# An antibody against the histidine-bearing face of ClpS

A histidine, one of an adjacent pair near the end of a helix, marks this site on the bacterial Clp protease adapter ClpS. Its ring can rest against nonpolar side chains or form hydrogen bonds. The binder was an antibody Fv.

Target sequence: MSETPRKPRSESGAIRPGGTPPDAGPRRADARRSAAAKNVPQGRVDRLPPYKLLLHNDDVHDMAYVVQTIQELTALSREEATQRMLEAHHTGVALLLVTHKERAELYAEQFAAKGLTVTIEPA

Starting Fv: VH: QVQLQQSGAELAKPGASVNLSCKASGYTFTNHLMHWVKQRPGQGLEWIGYILAKFDYISYNQQFKDKATLTADKSSSTAYMQLSRLTYEDSSVYYCARSGGYGQKFSSKIDVWGTGTTVTVSS VL: DVLMTQIPLSLPVSLGDQASISCRSSQNPQDINIILSLEWYLQKPGQSPKLLIYKMSNRFSGVPDRFSGSGSGTDFTLKISRVEAEDLGVYYCFQMYSESGTFGSGTKLEIK

Predicted complex (target, then binder):
């Protein structure tokens, strides 16, 4: 399971409730694709510190481009992507998801390649 | 040039429903939020919710979630609000008001208001 | 839910006076973006509300420079440096945060 996708499931494998997860790779990418921020499983949090992925307001691109880009790069639904775009629009910043540092850095690069401003910070 | 034309006064009995309309002109209707605001006689403003027609995305004030239903017709650039199970406390002026589209800073900037529709609930 | 408290509820003034209207948000003050969502509206008698100030301190197009907004944390102030008769009406603060909007209770500016 190298760099390939991590899944968004509950925390395990093995990671969570029932115990420590020796094979605790949570669902790959799935964690970063699975839901709105508050529903995002914290994936491999036990072994990797969590980072917030933050979308900033964009006064250059239209709403459709921002929503589409969120849907292309993450597992968020159209409704969830629209909510994040509007939150960034209203308040200047929106939490897209929480994941481990290296994945958050990759997301930030992917969004930057699409011309959107995304930052990360420890959760 | 930007205008919001609201439907005429409504007289209704308790328990009935009414449908209010707000026709937009002079801008791209689907690119802006349309807000609805209640004002009882001699009272302050209460925010009901907004609709973003491009994505059929709606946000409600929780106090109005079971009272108001927001819809929009993109082809006619018209926003609608249905008020259901009317009581005397629903007697008010109801405003539609637009706020900014993406590419404008801060969509809560509610810069154009309709003239209001008076709803009177009476036996 | 955010609660917006305005003080005073009624503000009698003489023409030419400075007026000051306060608004306090119940939102958590650790949210650094809260000040960017604060707006002020004026509703003159018999009219629809009109935008005066957005983003806490920016005057909307056509608003005279005698109006100014300021604030820090969750406490916000609208000042009118020299009240004119056309400034009469009810002033509302408004905050849009996390998909929800809230108006303050209103401050009636009246002569005398």
């Amino acid at each position: 399971m190298s760099e390939t996708p991590r899944k968004p499931r509950s925390e395990s494998g093995a990671i969570r409730p029932g115990g420590t997860p020796p094979d605790a790779g949570p669902r790959r990418a799935d964690a970063r694709r699975s839901a709105a921020a508050k529903n995002v499983p914290q994936g491999r949090v036990d072994r990797l510190p969590p980072y917030k992925l933050l979308l900033h307001n964009d006064d250059v691109h239209d709403m459709a481009y921002v929503v589409q880009t969120i849907q292309e790069l993450t597992a968020l639904s159209r409704e969830e992507a629209t909510q994040r775009m509007l939150e960034a629009h209203h308040t200047g910043v929106a939490l897209l998801l929480v994941t481990h540092k290296e994945r958050a850095e990759l997301y930030a690069e992917q969004f930057a390649a699409k011309g959107l401003t995304v930052t990360i910070e420890p959760a | 040039q930007v205008q919001l034309q609201q439907s005429g006064a409504e007289l209704a009995k308790p328990g009935a429903s009414v449908n209010l309309s707000c026709k937009a002109s002079g801008y791209t209707f689907t690119n802006h939020l349309m807000h609805w605001v209640k004002q009882r006689p001699g009272q302050g403003l209460e925010w009901i919710g907004y609709i973003l027609a491009k994505f059929d995305y709606i946000s409600y004030n929780q106090q109005f979630k079971d009272k108001a239903t927001l819809t929009a017709d993109k082809s006619s650039s018209t926003a609608y609000m249905q008020l259901s199970r009317l009581t005397y406390e629903d007697s008010s002026v109801y405003y539609c008001a637009r706020s900014g589209g993406y590419g404008q800073k801060f969509s809560s900037k509610i810069d154009v208001w309709g003239t209001g529709t008076t709803v009177t609930v009476s036996s | 839910d955010v609660l917006m408290t305005q003080i005073p509820l009624s503000l009698p003034v003489s023409l030419g006076d400075q007026a000051s209207i306060s608004c306090r948000s119940s939102q958590n003050p650790q949210d650094i973006n809260i000040i960017l969502s604060l707006e002020w509206y004026l509703q003159k008698p018999g009219q629809s509300p009109k935008l005066l100030i957005y983003k806490m301190s920016n005057r909307f197009s056509g608003v005279p420079d005698r109006f100014s907004g300021s604030g820090s944390g969750t406490d916000f102030t609208l000042k009118i440096s020299r009240v004119e008769a056309e400034d009469l009406g009810v002033y509302y603060c408004f905050q849009m945060y996390s998909e929800s909007g809230t108006f303050g209770s209103g401050t009636k500016l009246e002569i005398k």

The prefixes H: and L: denote the heavy and light chains, numbered sequentially, and unprefixed residues belong to ClpS. Each design was built on and compared with the template, the best design up to that point. All structures and outcomes came from computational prediction, with no experimental confirmation.

## His90 and the helix leading to it

The first design, H:L33T + L:M96T, changed two residues that lay against that histidine, His90. Predicted affinity decreased sharply, and the starting Fv remained the template. The complex could not be modelled reliably. Threonine is shorter and more polar than either original residue and may have left the ring poorly covered, but the two effects could not be separated.

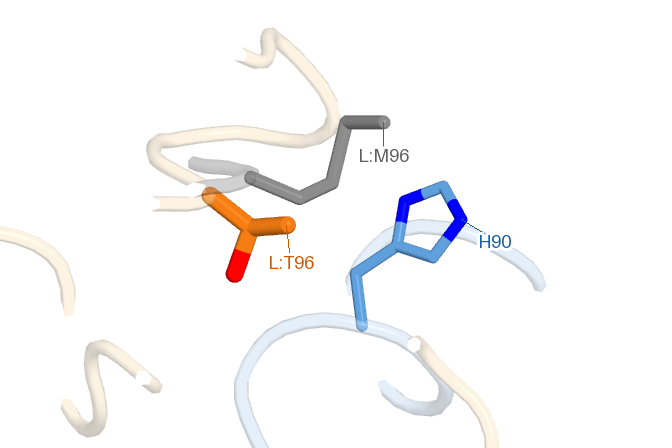
L:M96T near His90, overlaid on the template's pose, with the old side chain gray, the new one orange and target residues blue. Each close-up shows one of several predicted models, with close polar atoms joined by dashes; a bond that most other predictions lack is treated as absent in the text.

In H:K54R + H:Y57L, the lysine had only grazed Ala64 and Arg78, whereas the tyrosine had lain along Glu79, Thr82, Gln83 and Leu86. The pair was predicted to impair binding severely and was dropped. No dependable pose emerged. Leucine may have been unable to replace a broad ring on the helix, although the arginine could also have contributed.

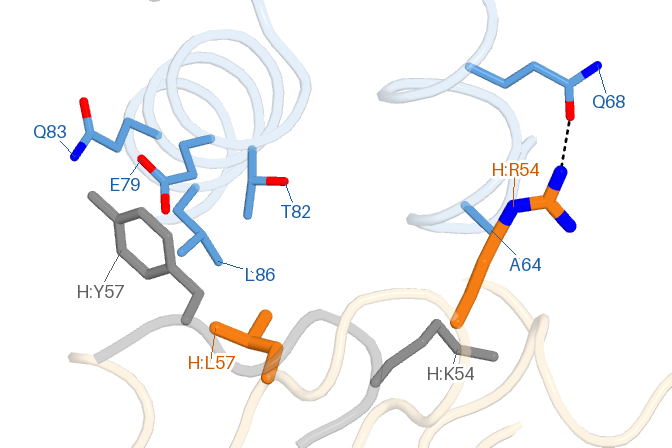
H:K54R + H:Y57L with Ala64, Glu79, Thr82, Gln83 and Leu86.

H:Y57R + L:S37I replaced the same tyrosine and a serine at the edge of His90. This design came out far behind in the prediction and was discarded. Its placement was uncertain too. Arginine might have paired with Glu79, but a flexible, charged chain was plausibly a poor cover for Thr82 and Leu86; the isoleucine's share was unknown.

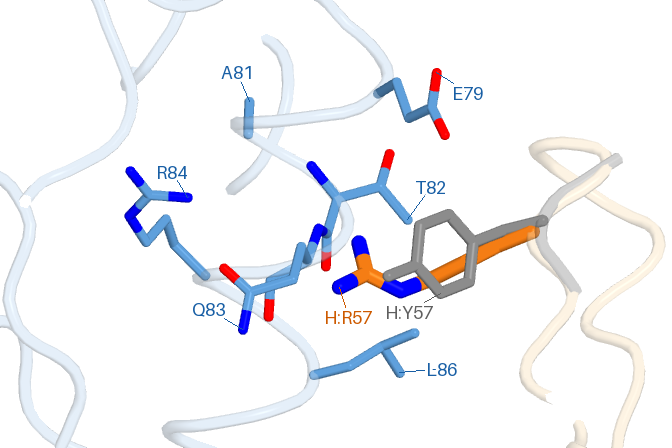
H:Y57R, overlaid on the template's pose, with Glu79, Thr82, Gln83 and Leu86.

H:L33F altered only the leucine beside His90. It was predicted to be strongly deleterious, and the leucine stayed. With no trustworthy pose, the cause could only be inferred: phenylalanine kept the nonpolar character, so its bulk or shape probably did not fit. Together with the threonine design, this suggested a space closely matched to leucine.

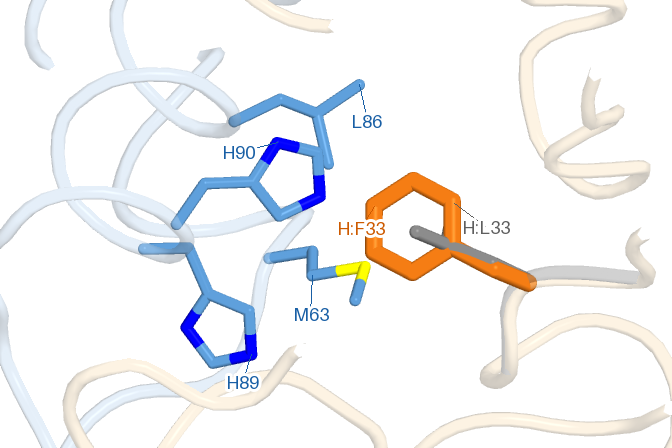
H:L33F, overlaid on the template's pose, with Met63, Leu86, His89 and His90.

H:Y57S + H:K105Q exchanged the tyrosine on the helix and a lysine that touched Asp59. Predicted affinity fell steeply, leaving the template unchanged. Again the binder could not be placed with confidence. Serine offered a hydroxyl without a ring, and glutamine removed a positive charge near an acidic loop. Either loss could have mattered.

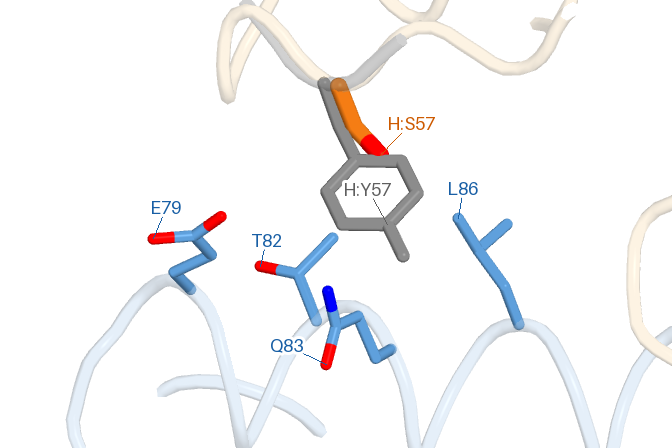
H:Y57S with Glu79, Thr82, Gln83 and Leu86.

In L:I34R + L:E99L, the isoleucine had no persistent contact, and the glutamate was hydrogen-bonded to Gln83. The combination was predicted to improve binding and became the template. L:Leu99 lay against Gln83, Leu86 and Glu87, while L:Arg34 reached Val93 despite the like charge of nearby Lys52. H:Tyr50 gained a hydrogen bond to His90. Leucine may have helped by covering Leu86 and removing an acid near Glu87, though neither mutation was tested alone.

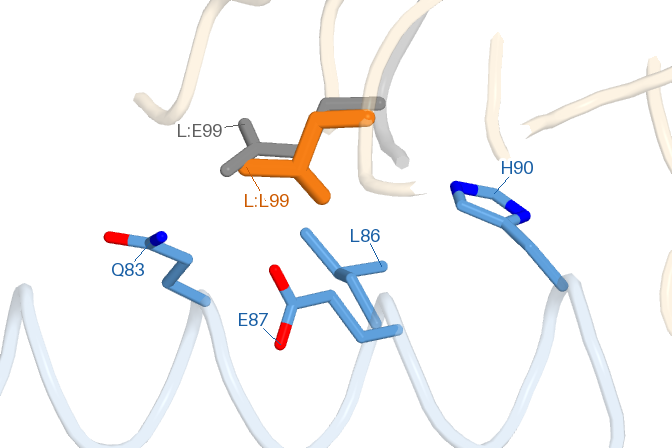
L:E99L with Gln83, Leu86, Glu87 and His90.

## CDR-H3 between His89 and the acidic loop

H:G101V added a side chain where glycine had made no lasting contact. Predicted affinity increased, and the valine was carried forward. The pose shifted, yet valine made no lasting contact either, so the contacts did not explain the gain. A branched residue may have restricted the loop's flexibility.

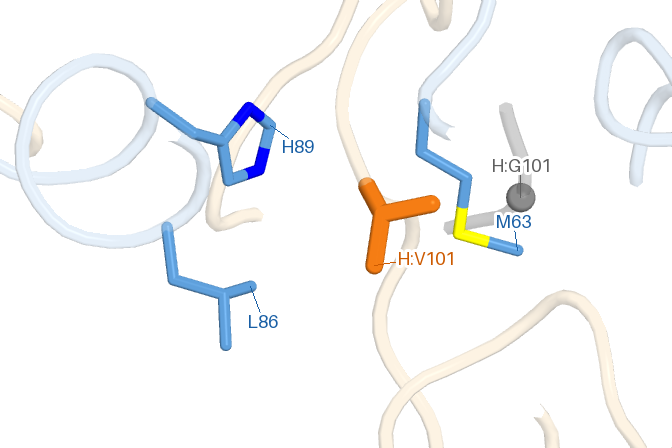
H:G101V with Met63, Leu86 and His89, the old binder overlaid on the new pose.

Next came H:Y102W + L:I35K. In the current pose, the tyrosine rested only on Met63, and the isoleucine brushed His90, Thr91 and Gly92. The design came out ahead in the prediction and replaced the template. The binder moved again, and H:Trp102 settled among Leu55, the His56–Asp58 segment, Asp62, Met63, Val66, Met85, Ala88 and His89. It hydrogen-bonded to the His61 backbone and, through its own backbone, to His89. H:Val101 reached Met85, while L:Lys35 had no stable partner. The large indole probably suited this pocket, with its nonpolar lining and polar rim, although the lysine might have influenced the pose.

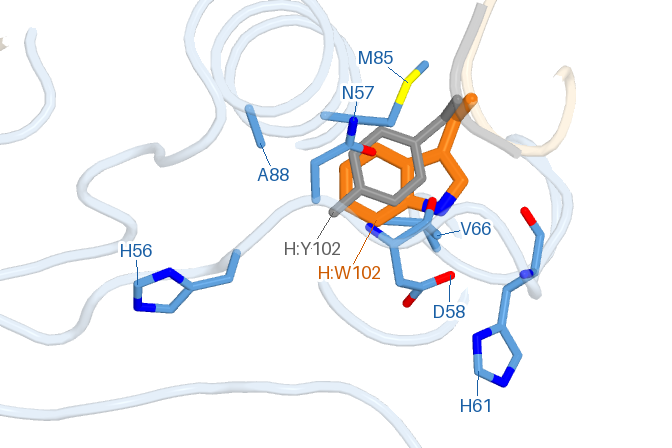
H:Y102W with His56, Asn57, Asp58, His61, Val66, Met85 and Ala88, the old binder overlaid on the new pose.

H:S99E + H:S108G changed two serines, the first without a regular partner and the second just touching His89. The pair was predicted to be beneficial and was kept. H:Glu99 hydrogen-bonded to both His89 and His90, while H:Gly108 stayed marginal. L:Lys55 gained a salt bridge to Asp59, but the bonds from H:Tyr50 to His90 and from the H:Trp102 backbone to His89 disappeared. A carboxylate able to reach both histidines was the likelier source of the gain, with glycine possibly easing the loop into place.

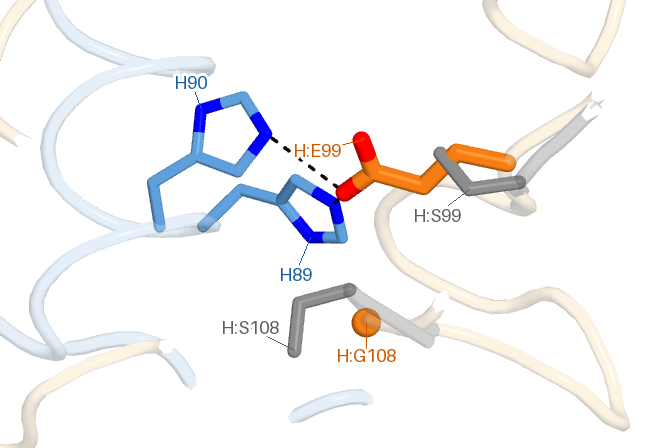
H:S99E + H:S108G with His89 and His90.

H:E99S + H:W102I replaced the glutamate bonded to the histidines and the tryptophan in the pocket. Predicted affinity decreased greatly, and both residues were retained in the template. In a shifted pose, H:Ser99 had no consistent contact, and H:Ile102 touched only Asp62, Met85 and His89. New light-chain contacts with Thr91 did not compensate. Isoleucine probably underfilled the pocket and offered no side-chain hydrogen bond, but the loss of the glutamate confounded its effect.

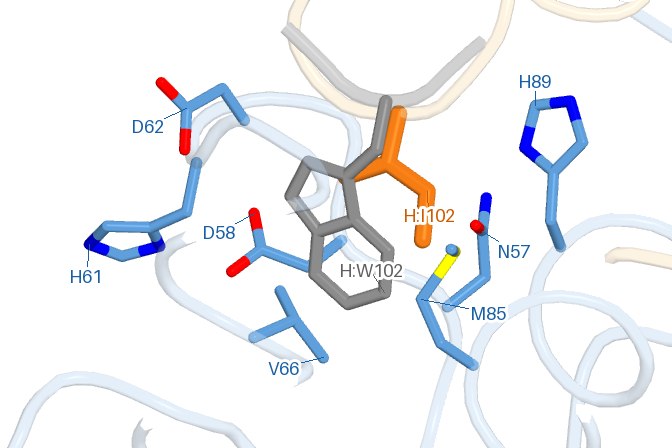
H:W102I with Asn57, Asp58, His61, Asp62, Val66, Met85 and His89, the old binder overlaid on the new pose.

## The helix face and the light-chain flank

H:Y57F + L:N33Y removed the hydroxyl from the ring on the helix and enlarged an asparagine that by then had no sustained contact. The design was predicted to be neutral and was not adopted. H:Phe57 preserved the contacts with Glu79, Thr82, Gln83 and Leu86. L:Tyr33 reached Leu54 and Val93 and hydrogen-bonded to Glu121, without net benefit. Set beside the leucine, arginine and serine designs, this suggested that the ring mattered more than its hydroxyl at H:57, although every such design carried a second mutation.

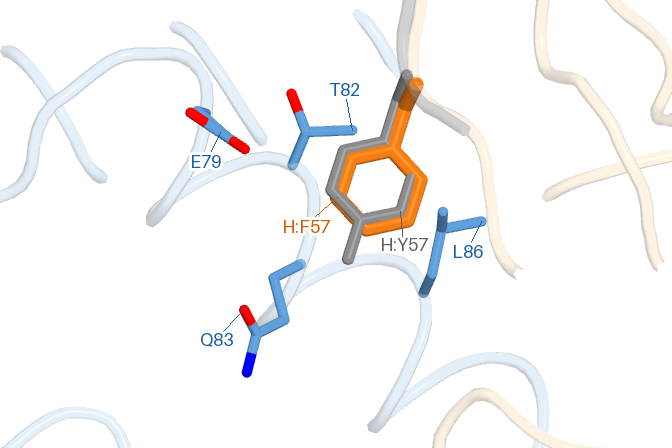
H:Y57F with Glu79, Thr82, Gln83 and Leu86.

L:N33Y + L:M96I combined the same asparagine mutation with a change to the methionine against His90. Predicted affinity was essentially unchanged, and the template stood. L:Ile96 still touched His90, whereas L:Tyr33 found no steady partner this time, casting doubt on its earlier contacts. Isoleucine apparently supplied nonpolar cover that threonine may have lacked.

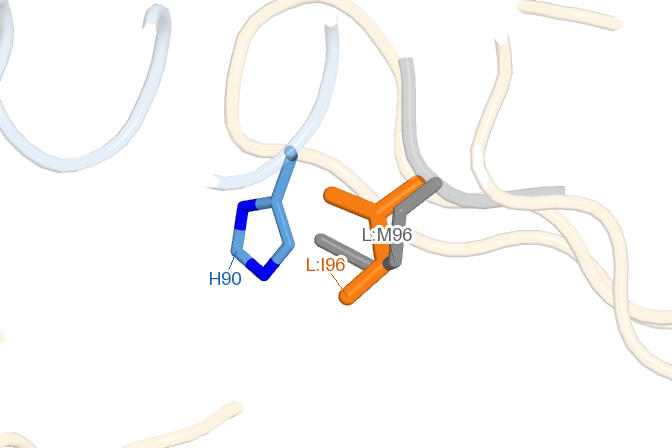
L:M96I with His90.

## Around Met63 and the base of CDR-H3

In H:V101Y + L:Y97T, the valine had come to lie against Met63 and His89, and the tyrosine skimmed Thr91. The pair was predicted to impair binding and was set aside. H:Tyr101 touched Asp62 and Met63 and hydrogen-bonded to the Met63 backbone, while L:Thr97 remained peripheral. H:Trp102 gained His89 but lost Leu55 and His56. The bulky neighbor may have pulled the indole partly out of its pocket, though an effect of the threonine could not be excluded.

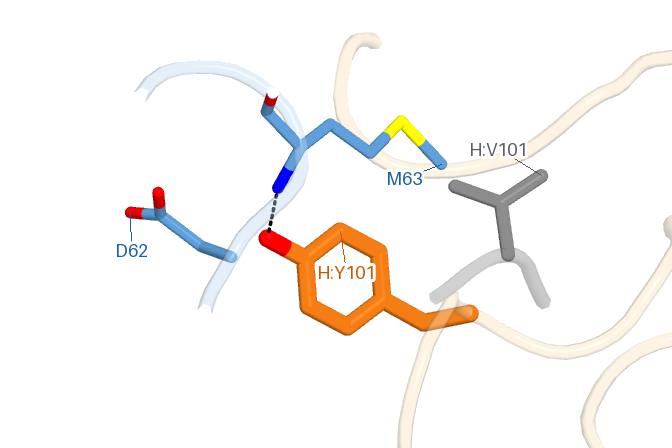
H:V101Y with Asp62 and Met63, the old binder overlaid on the new pose.

H:H32Y + H:G100Y replaced a histidine with no stable target contact and a glycine whose backbone hydrogen-bonded to His89. This design came out ahead in the prediction and became the template. H:Tyr100 kept the backbone bond, and H:Tyr32 only brushed Met63. As the pose shifted, H:Glu99 settled against His90, and H:Trp102 gained Asp62 and a bond to the Asp58 backbone while losing Asp59. The tyrosines' own contacts explained little, so they may have acted by repositioning the loop.

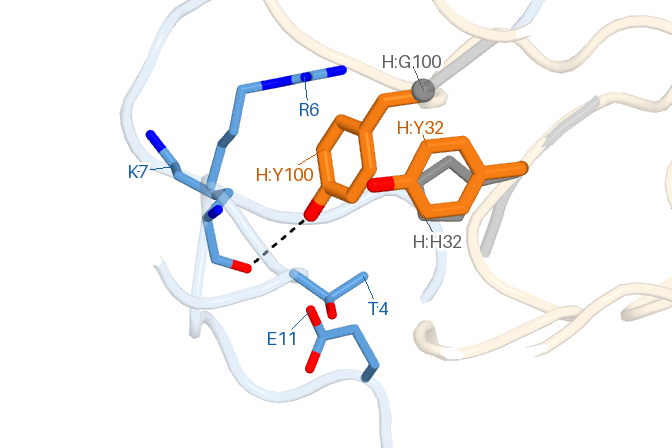
H:H32Y + H:G100Y with Thr4, Arg6, Lys7 and Glu11, the old binder overlaid on the new pose.

## What the site wants from a binder

That design was the best overall, far ahead of the start in predicted affinity and with a confidently modelled interface. It carried H:H32Y + H:S99E + H:G100Y + H:G101V + H:Y102W + H:S108G + L:I34R + L:I35K + L:E99L.

Final Fv: VH: QVQLQQSGAELAKPGASVNLSCKASGYTFTNYLMHWVKQRPGQGLEWIGYILAKFDYISYNQQFKDKATLTADKSSSTAYMQLSRLTYEDSSVYYCAREYVWGQKFSGKIDVWGTGTTVTVSS VL: DVLMTQIPLSLPVSLGDQASISCRSSQNPQDINRKLSLEWYLQKPGQSPKLLIYKMSNRFSGVPDRFSGSGSGTDFTLKISRVEAEDLGVYYCFQMYSLSGTFGSGTKLEIK

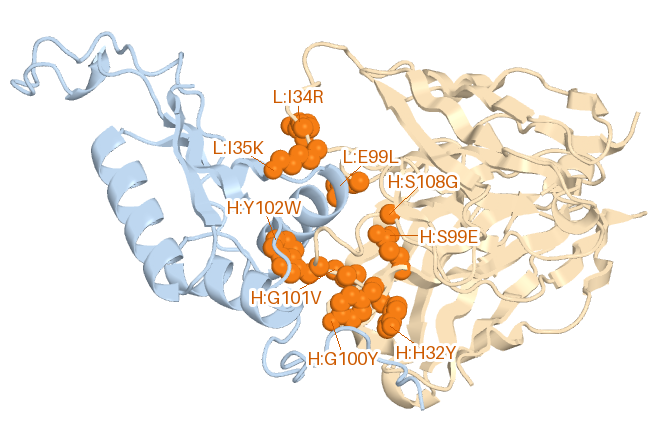
The final complex, with ClpS pale blue, the binder pale orange and side chains that differ from the start as orange spheres.

The predictions favored a large aromatic residue able to donate a hydrogen bond, H:Trp102, in the pocket bounded by Leu55, Val66, Met85 and the acidic loop. Beside it, they favored a compact valine at H:101 and a glutamate at H:99 bridging His89 and His90. Along the helix, they favored an aromatic ring at H:57 and leucines at H:33 and L:99, with methionine or isoleucine at L:96 against His90. Most of these preferences were inferred from paired mutations.

The clearest thing to avoid was phenylalanine at H:33. Designs with threonine at H:33 and L:96, a nonaromatic residue at H:57, tyrosine at H:101, or isoleucine at H:102 with serine at H:99 also fell behind in the predictions. Extra peripheral contacts brought no clear predicted gain, so the packing in the pocket and along the helix should be preserved first.